The target is a DUF7662 domain-containing protein from Bacillaceae, possibly a single domain of it: MPKISVYLPLSHYLEQQVSAGKSLVKLSFNEIENLIKGELPPTARNNRNWWANSYNEKSRQCSAWLDYNWIKEDVKLKEEYVVFRYKT

The starting binder is an antibody Fv, with each chain numbered sequentially: VH: QVQLVQSGAEMKKPGSSVKVSCKASGGDFSTKAIDWVRQAPGQGLEWMGGILPIDDTTKYAEKFQGRLTITADRATNTAYMELSSLRFEDTAIYYCARTKRSYDFSYVFRYWGQGTLVTVSS VL: DIVMTQSPLSLPVTPGEPASISCRSNQSLLDDDGFNALNWYLQRPGQSPQVLIYFLSFRAPGVPDRFSGSGSGTDFTLKISRVEAEDVGVYYCMQSLQEPVTFGPGTKVDIK

In silico complex, binder last:
């Protein structure tokens, strides 16, 4: 049975921003949790490497932005936000 | 950007086989599943199966088990379907299709080939 | 296999008027995470299918907001608030909850 990625709503949001002409998006962790209607895992809140722009077999959450031509430009764990930039 | 280009139309006799190709360009071929969907004349759409090229994991609709083979060639970024023991009912347009995301089995097909007409007649 | 039905099968429309297409499944399409695995495709005359709406209500890129999807469980609706000439074609719902993924029979939308 196929399982949908819980981060699908984040991917959808980022695609809408491109359609609206935005190439830089700042999202708080709470805003992301509202989009996905769930909690970010503790590693997302406490470890910068969770947000890395790197595919590997153990960590594929970055497909939610990389496959849509966005990159994580910055993450601020203390301030609880992430910045995405659209790749040209 | 992402394009899927399929091989040309085929005229086949009952009992024979057909092999249809789907060449992908743009984006990463290996981590994105390619699925096959057919449409008989004047009819709706029917999912047949798919492949994830990086590890050759395949899925087949039970209806086609035993006569459908889906393969991928990562050297040429091309997926294939081969349907054997053709019947008149297999006359259809055959489409390849792909999702947007790597390792995505959601069946949300963002990209479609142009279709390949396979006509089975005696 | 999950059986999908649609009504009407043929829908003549006048540009500027609303249109509504119903889709039904014989099993709930609600998954364990609360997503409805119901998608809508449009096939314009002579073209390959294209996804319009995925997982109930997400519009694919480039799909105008006059298209909306709603419903839950086994009953789903695609609405076009104001039909335009380019909206002509066959609309298919499709369940993606379990394999084999299955399409509805299609609703042909034509200009009167």
């Amino acid at each position: 049975m196929p399982k949908i990625s819980v981060y699908l709503p984040l991917s959808h949001y980022l695609e809408q921003q491109v359609s609206a002409g935005k190439s830089l998006v700042k999202l708080s962790f709470n805003e992301i949790e509202n989009l996905i209607k769930g909690e970010l895992p503790p590693t997302a809140r406490n470890n910068r490497n969770w947000w890395a722009n790197s595919y590997n077999e153990k960590s594929r959450q970055c497909s939610a932005w990389l496959d849509y031509n966005w990159i994580k430009e910055d993450v601020k764990l203390k301030e609880e936000y992430v910045v995405f930039r659209y790749k040209t | 950007q992402v394009q899927l280009v399929q091989s040309g139309a085929e005229m086949k006799k009952p009992g024979s086989s057909v092999k249809v190709s789907c060449k992908a360009s743009g984006g990463d071929f290996s981590t994105k599943a390619i699925d096959w969907v057919r449409q008989a004349p004047g009819q709706g759409l029917e999912w047949m199966g798919g492949i994830l090229p990086i590890d050759d994991t395949t899925k087949y609709a039970e209806k086609f088990q035993g006569r459908l083979t889906i393969t991928a060639d990562r050297a040429t970024n091309t997926a294939y379907m081969e349907l054997s023991s053709l019947r008149f009912e297999d006359t259809a347009i055959y489409y390849c299709a792909r999702t947007k995301r790597s390792y995505d089995f959601s069946y949300v097909f963002r990209y479609w080939g142009q279709g390949t007409l396979v006509t089975v007649s005696s | 296999d999950i059986v999908m039905t649609q009504s009407p099968l043929s829908l003549p429309v006048t540009p500027g008027e609303p249109a509504s297409i119903s889709c039904r499944s014989n099993q709930s399409l609600l998954d364990d995470d609360g997503f409805n695995a119901l998608n809508w495709y449009l096939q314009r005359p002579g073209q390959s299918p294209q996804v319009l709406i995925y997982f109930l209500s997400f519009r694919a890129p480039g799909v105008p907001d006059r298209f909306s999807g709603s419903g839950s469980g086994t009953d789903f609706t695609l609405k076009i608030s104001r039909v335009e000439a380019e909206d002509v074609g066959v609309y298919y719902c499709m369940q993606s909850l379990q394999e084999p993924v299955t399409f509805g029979p299609g609703t042909k939308v034509d200009i009167k």

The site combines the target's N-terminal loop, M1 to V6, with helical residues including L8, P9, H12, E15, R60, D67 and Y68. Structures and outcomes here are computed, not measured: each change in binding reflects how a structure prediction model rates that variant's interface. Each variant is made from the best design so far, the incumbent, and compared with it.

## Light-chain L97→Y

What does light-chain L97→Y do in CDR-L3? It is predicted to weaken binding. The leucine only grazes target M1 and P2, and with tyrosine the complex cannot be placed reliably. The larger ring may not fit, but the contacts cannot confirm that.

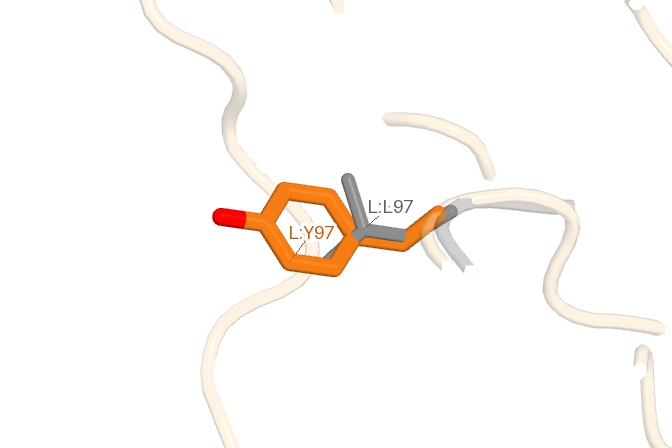
Light-chain L97→Y, with no target residue near enough to draw; close-ups show old side chains in gray, new ones in orange and target residues in blue. Dashes in these pictures mark polar contacts in a single prediction; the text follows the consensus of the predictions, so the two can differ.

## Heavy-chain Y103→W

How does heavy-chain Y103→W fare in CDR-H3? Predicted binding is reduced. The tyrosine rests against target R60, while the tryptophan variant has no dependable binding geometry. Both rings can stack on arginine, so the extra bulk or missing hydroxyl may be responsible.

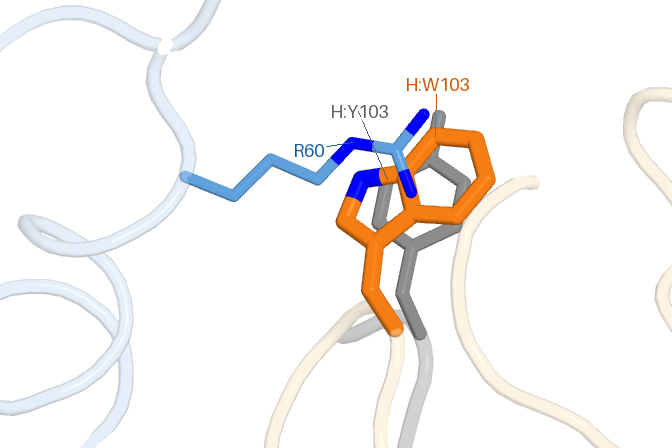
Heavy-chain Y103→W beside target R60.

## Heavy-chain F105→Y

What happens with heavy-chain F105→Y, also in CDR-H3? The modelled interface deteriorates. Phenylalanine just brushes target P2, and adding a hydroxyl leaves the docking uncertain. So faint a contact does not explain the loss.

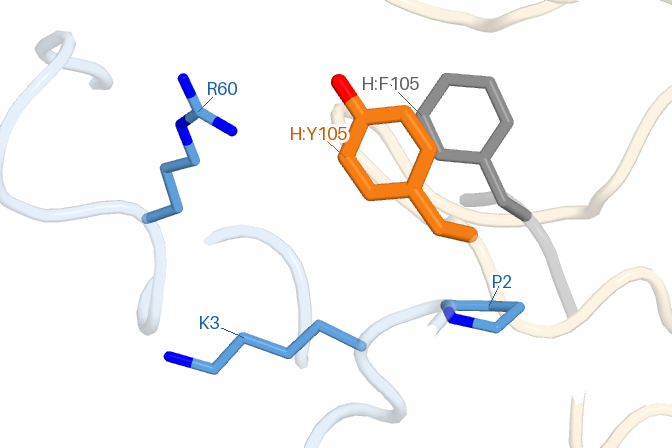
Heavy-chain F105→Y with target P2, K3 and R60.

## Light-chain F58→S

What comes of light-chain F58→S in CDR-L2? The modelled interaction gets much weaker. Phenylalanine lies against target L8 and H12, and with serine no convincing arrangement emerges. A small polar side chain probably cannot replace the ring's cover over this helix.

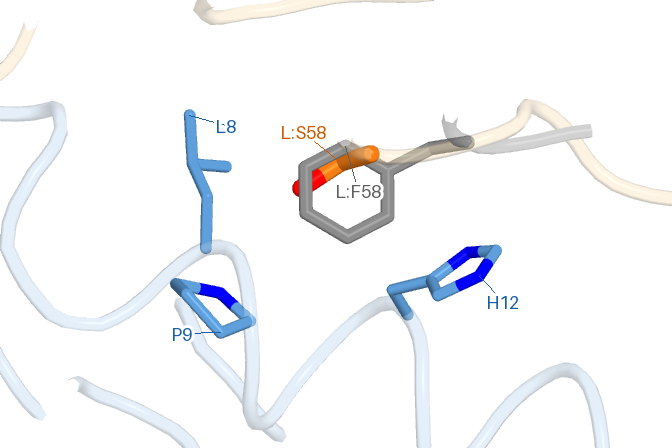
Light-chain F58→S with target L8, P9 and H12.

## Heavy-chain S102→T

Does heavy-chain S102→T make a difference in CDR-H3? Predicted binding improves, and the variant becomes the incumbent. Like serine, threonine hydrogen-bonds to target D67 through both backbone and side chain, but it also packs against that residue. Next door, heavy-chain R101 gains a salt bridge to D67. The added methyl group plausibly tightens the fit while leaving the hydroxyl available.

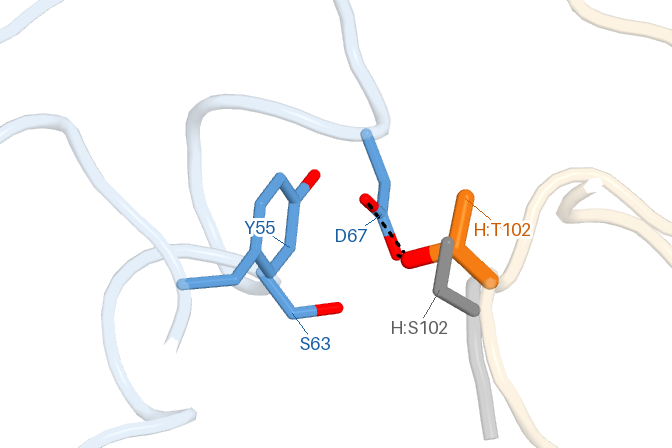
Heavy-chain S102→T with target Y55, S63 and D67.

## Heavy-chain R110→D

What follows from heavy-chain R110→D in CDR-H3? It is predicted to weaken binding sharply. Arginine forms a salt bridge with target E15, whereas the aspartate variant finds no reliable position on the target. The edit removes an attraction and probably sets like charges near each other.

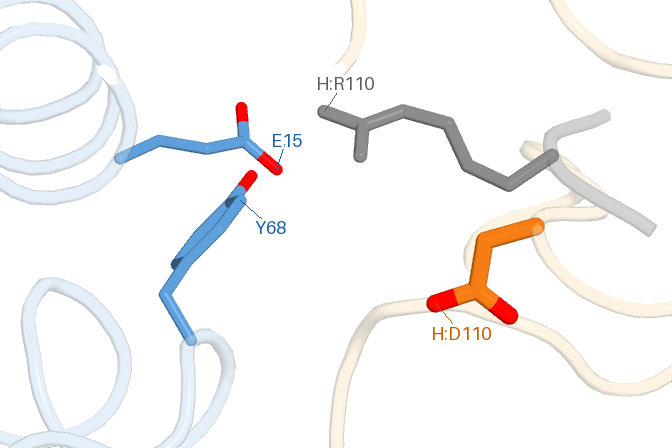
Heavy-chain R110→D with target E15 and Y68.

## Light-chain D33→I

How does light-chain D33→I play out in CDR-L1? The modelled interaction gets stronger, so the edit is carried forward. Aspartate touches target V6, while isoleucine nestles against both I4 and V6. These nonpolar side chains likely prefer a hydrocarbon neighbour to a charge that needs water around it.

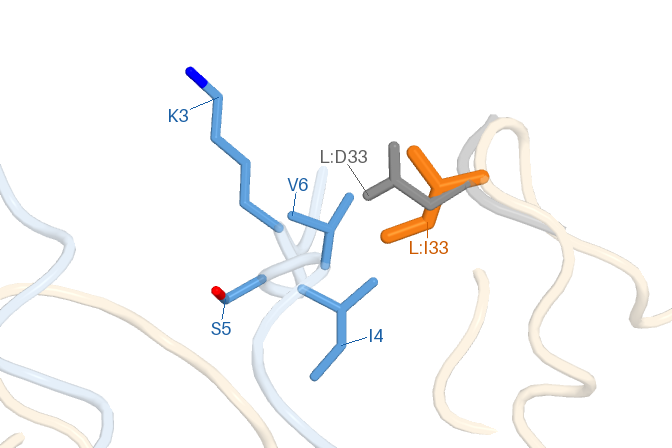
Light-chain D33→I with target K3, I4, S5 and V6.

## Light-chain F55→Y

What is the effect of light-chain F55→Y in CDR-L2? It is predicted to strengthen binding and joins the incumbent. Both rings sit against target I4 and L8, and the new hydroxyl makes no evident hydrogen bond to the target. The contacts leave this gain unexplained.

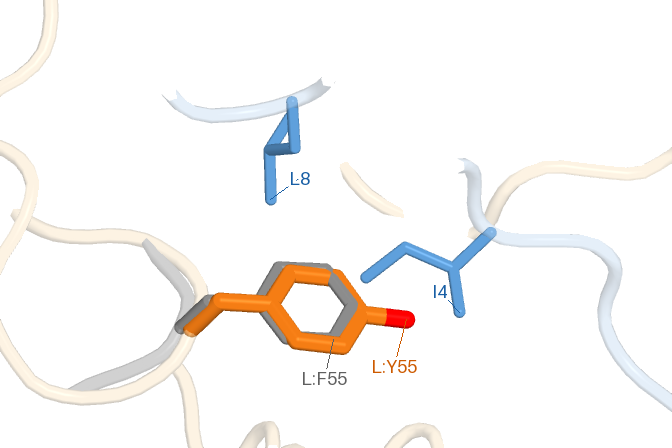
Light-chain F55→Y beside target I4 and L8.

## Light-chain D31→S

Where does light-chain D31→S, in CDR-L1, lead? The modelled interface improves, and this edit is kept. Either residue only skims target I4. Elsewhere, light-chain Q98 comes to rest on target M1, while light-chain F35 loses contact with target L8. Removing a charge near nonpolar I4 may help, though the direct contact offers little evidence.

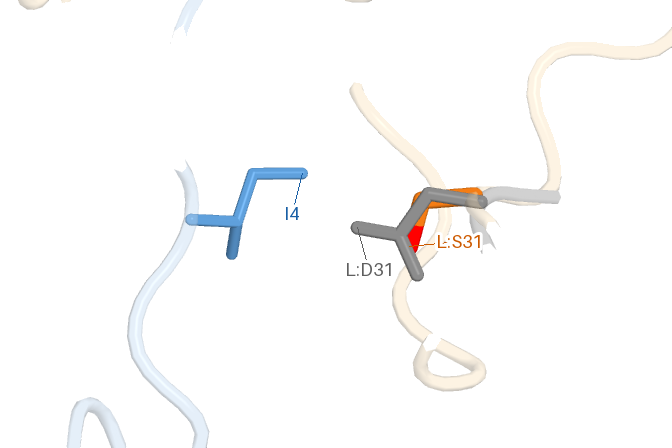
Light-chain D31→S near target I4.

## Heavy-chain K100→Y

What does heavy-chain K100→Y bring to CDR-H3? Predicted binding is greatly reduced. Tyrosine keeps the lysine's packing against target E15 and Y68 and adds a hydrogen bond to E15, as does light-chain Y54. Those extra bonds do not account for the result. One possibility is that the lysine's positive charge matters more beside this acidic residue.

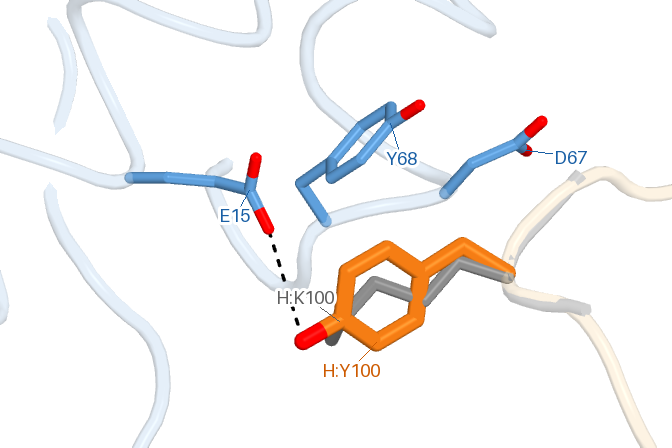
Heavy-chain K100→Y with target E15, D67 and Y68.

## Light-chain R59→D

How does the interface respond to light-chain R59→D in CDR-L2? Predicted binding is essentially unchanged, and the incumbent stays. Arginine hardly reaches target H12, while aspartate forms backbone and side-chain hydrogen bonds with target H12 and Q16. However, light-chain framework residue Y54 loses its own bond to H12, so gain and loss may cancel.

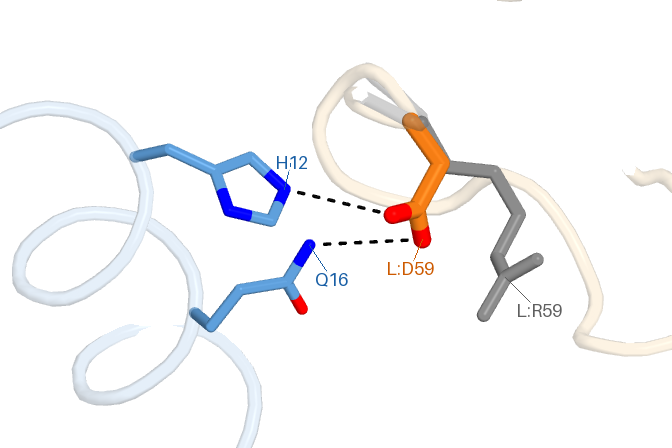
Light-chain R59→D with target H12 and Q16.

## Heavy-chain R110→L

What about heavy-chain R110→L in CDR-H3? The modelled interface deteriorates badly. The salt bridge to target E15 disappears, and leucine makes no lasting contact with the target. Heavy-chain K100 forms its own salt bridge to E15, apparently without making up the difference. Since neutral leucine and acidic aspartate both do poorly, losing the arginine itself is the likely common cause.

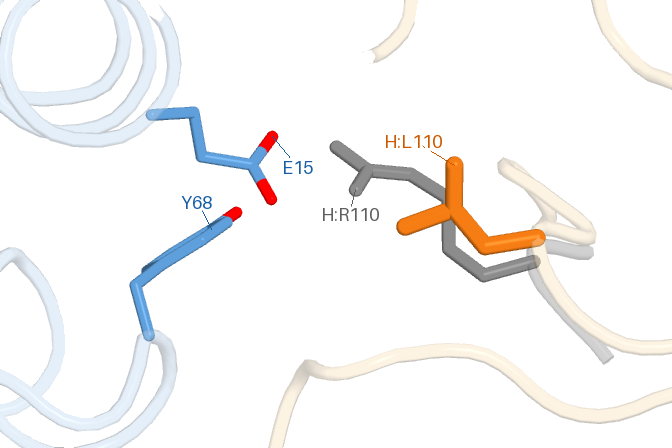
Heavy-chain R110→L with target E15 and Y68.

## Light-chain I33→V

Does light-chain I33→V matter in CDR-L1? The modelled interaction holds about steady, so isoleucine remains. Valine covers the same target residues, I4 and V6, and light-chain F35 regains contact with target L8. Either branched, nonpolar side chain seems sufficient here.

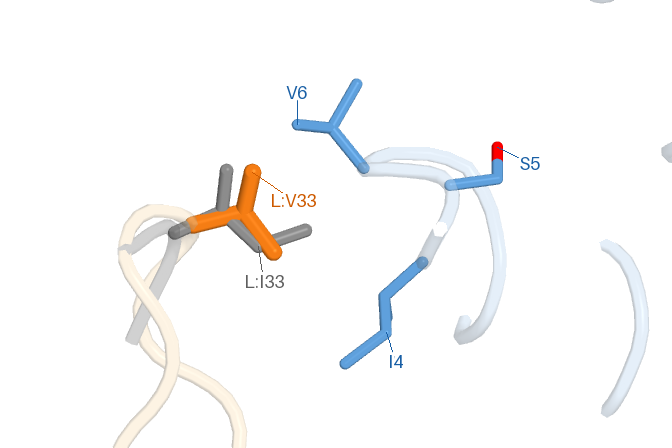
Light-chain I33→V with target I4, S5 and V6.

## Light-chain I33→D

What happens when light-chain I33→D restores the starting residue in CDR-L1? The edit is predicted to weaken binding. Aspartate still touches target V6 but gives up I4, and the return of light-chain F35 to target L8 does not appear to compensate. The preference for a nonpolar residue thus holds with the later edits in place.

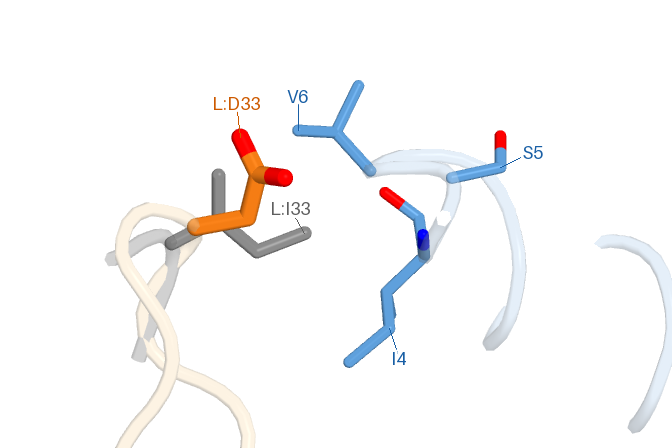
Light-chain I33→D with target I4, S5 and V6.

## Light-chain Y55→K

How does light-chain Y55→K turn out in CDR-L2? Predicted binding drops steeply. Tyrosine leans on target I4 and L8, but with lysine the prediction cannot settle on a trustworthy complex. A flexible, charged side chain is probably a poor substitute for either aromatic ring against this greasy surface.

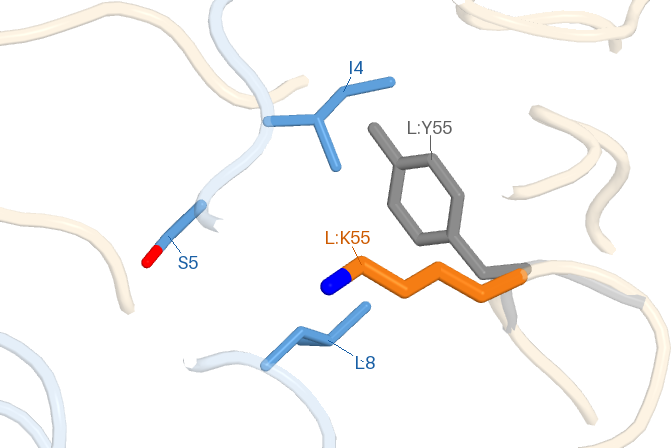
Light-chain Y55→K laid onto the earlier design's pose, with target I4, S5 and L8.

## Heavy-chain D104→Y

What does heavy-chain D104→Y change in CDR-H3? The modelled interaction gets weaker. Aspartate sits at the fringe of target K3 and R60, while tyrosine packs against K3. Heavy-chain R101 gains hydrogen bonds to target S63 and Y68, but heavy-chain T102 loses a backbone bond it has by now formed with target R60. The loop may be shifting unfavorably, or the negative charge may suit its basic neighbours better.

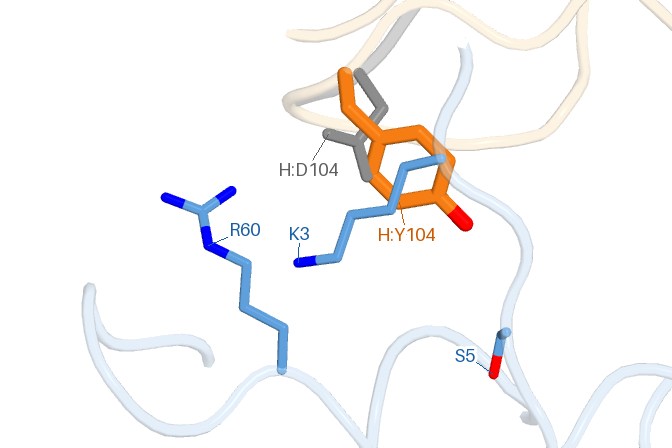
Heavy-chain D104→Y with target K3, S5 and R60.

## Heavy-chain T102→R

What results from heavy-chain T102→R in CDR-H3? Predicted binding is about the same, and threonine stays. Arginine retains the backbone hydrogen bonds to target R60 and D67 and the packing against D67, but loses the side-chain hydrogen bond. The hydroxyl therefore looks dispensable, and the packing, which serine lacks, may matter more.

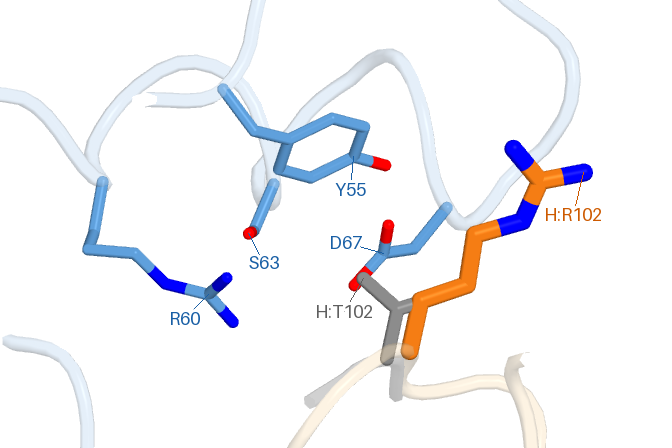
Heavy-chain T102→R with target Y55, R60, S63 and D67.

## Light-chain E99→Y

How does light-chain E99→Y fare in CDR-L3? The modelled interface rates about as well as before, and the edit is not adopted. Glutamate lies against target P2, while tyrosine spans M1 and P2, and light-chain L97 also settles against M1. Meanwhile heavy-chain T102 loses its backbone bond to target R60, which may offset the added packing.

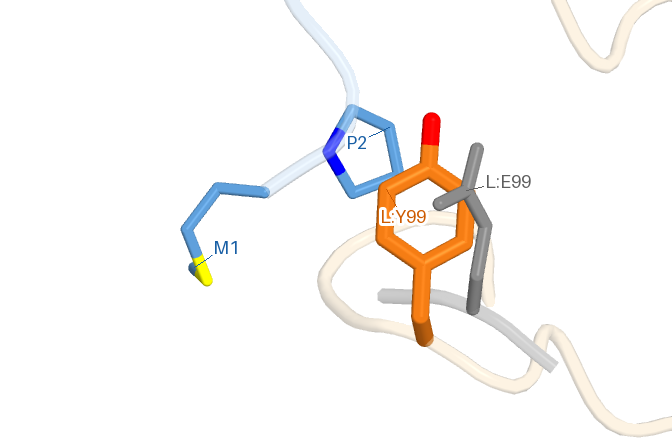
Light-chain E99→Y with target M1 and P2.

## What this target wants

The best design overall carries heavy-chain S102→T and light-chain D31→S/D33→I/F55→Y. Its interface is modelled with confidence, and its predicted binding is far better than that of the start.

Its sequence is: VH: QVQLVQSGAEMKKPGSSVKVSCKASGGDFSTKAIDWVRQAPGQGLEWMGGILPIDDTTKYAEKFQGRLTITADRATNTAYMELSSLRFEDTAIYYCARTKRTYDFSYVFRYWGQGTLVTVSS VL: DIVMTQSPLSLPVTPGEPASISCRSNQSLLSDIGFNALNWYLQRPGQSPQVLIYYLSFRAPGVPDRFSGSGSGTDFTLKISRVEAEDVGVYYCMQSLQEPVTFGPGTKVDIK

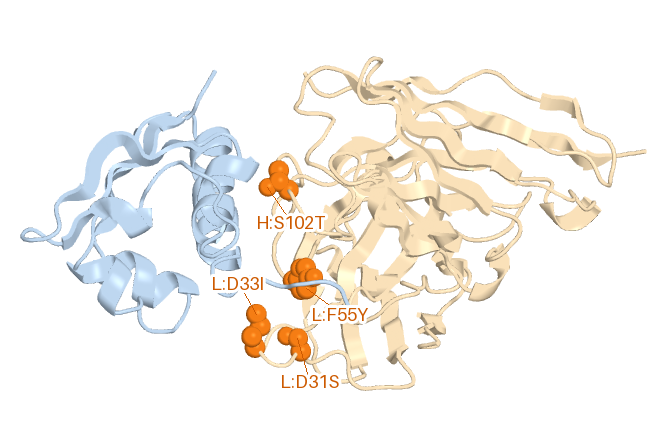
The whole final complex, with the target in pale blue, the binder in pale orange and side chains that differ from the start as orange spheres.

The predictions favor nonpolar cover over target I4, V6, L8 and P9. That means isoleucine or valine at light-chain 33, an aromatic ring at light-chain 55, preferably tyrosine, and phenylalanine kept at light-chain 58. Around this patch they disfavor aspartate at light-chain 31 or 33, lysine at 55 and serine at 58.

Near target E15, they favor positive charge: heavy-chain R110 for the salt bridge and heavy-chain K100 alongside. At target R60 and D67, they favor heavy-chain Y103 against the arginine, and a residue at heavy-chain 102 that combines backbone hydrogen bonds with packing, as threonine and arginine both do.

Larger aromatics at light-chain 97 and heavy-chain 103, 104 and 105 are best avoided, as each one tried lowers predicted binding. Extra contacts alone are a poor guide: those made at light-chain 59 and 99 come with losses elsewhere and no predicted gain.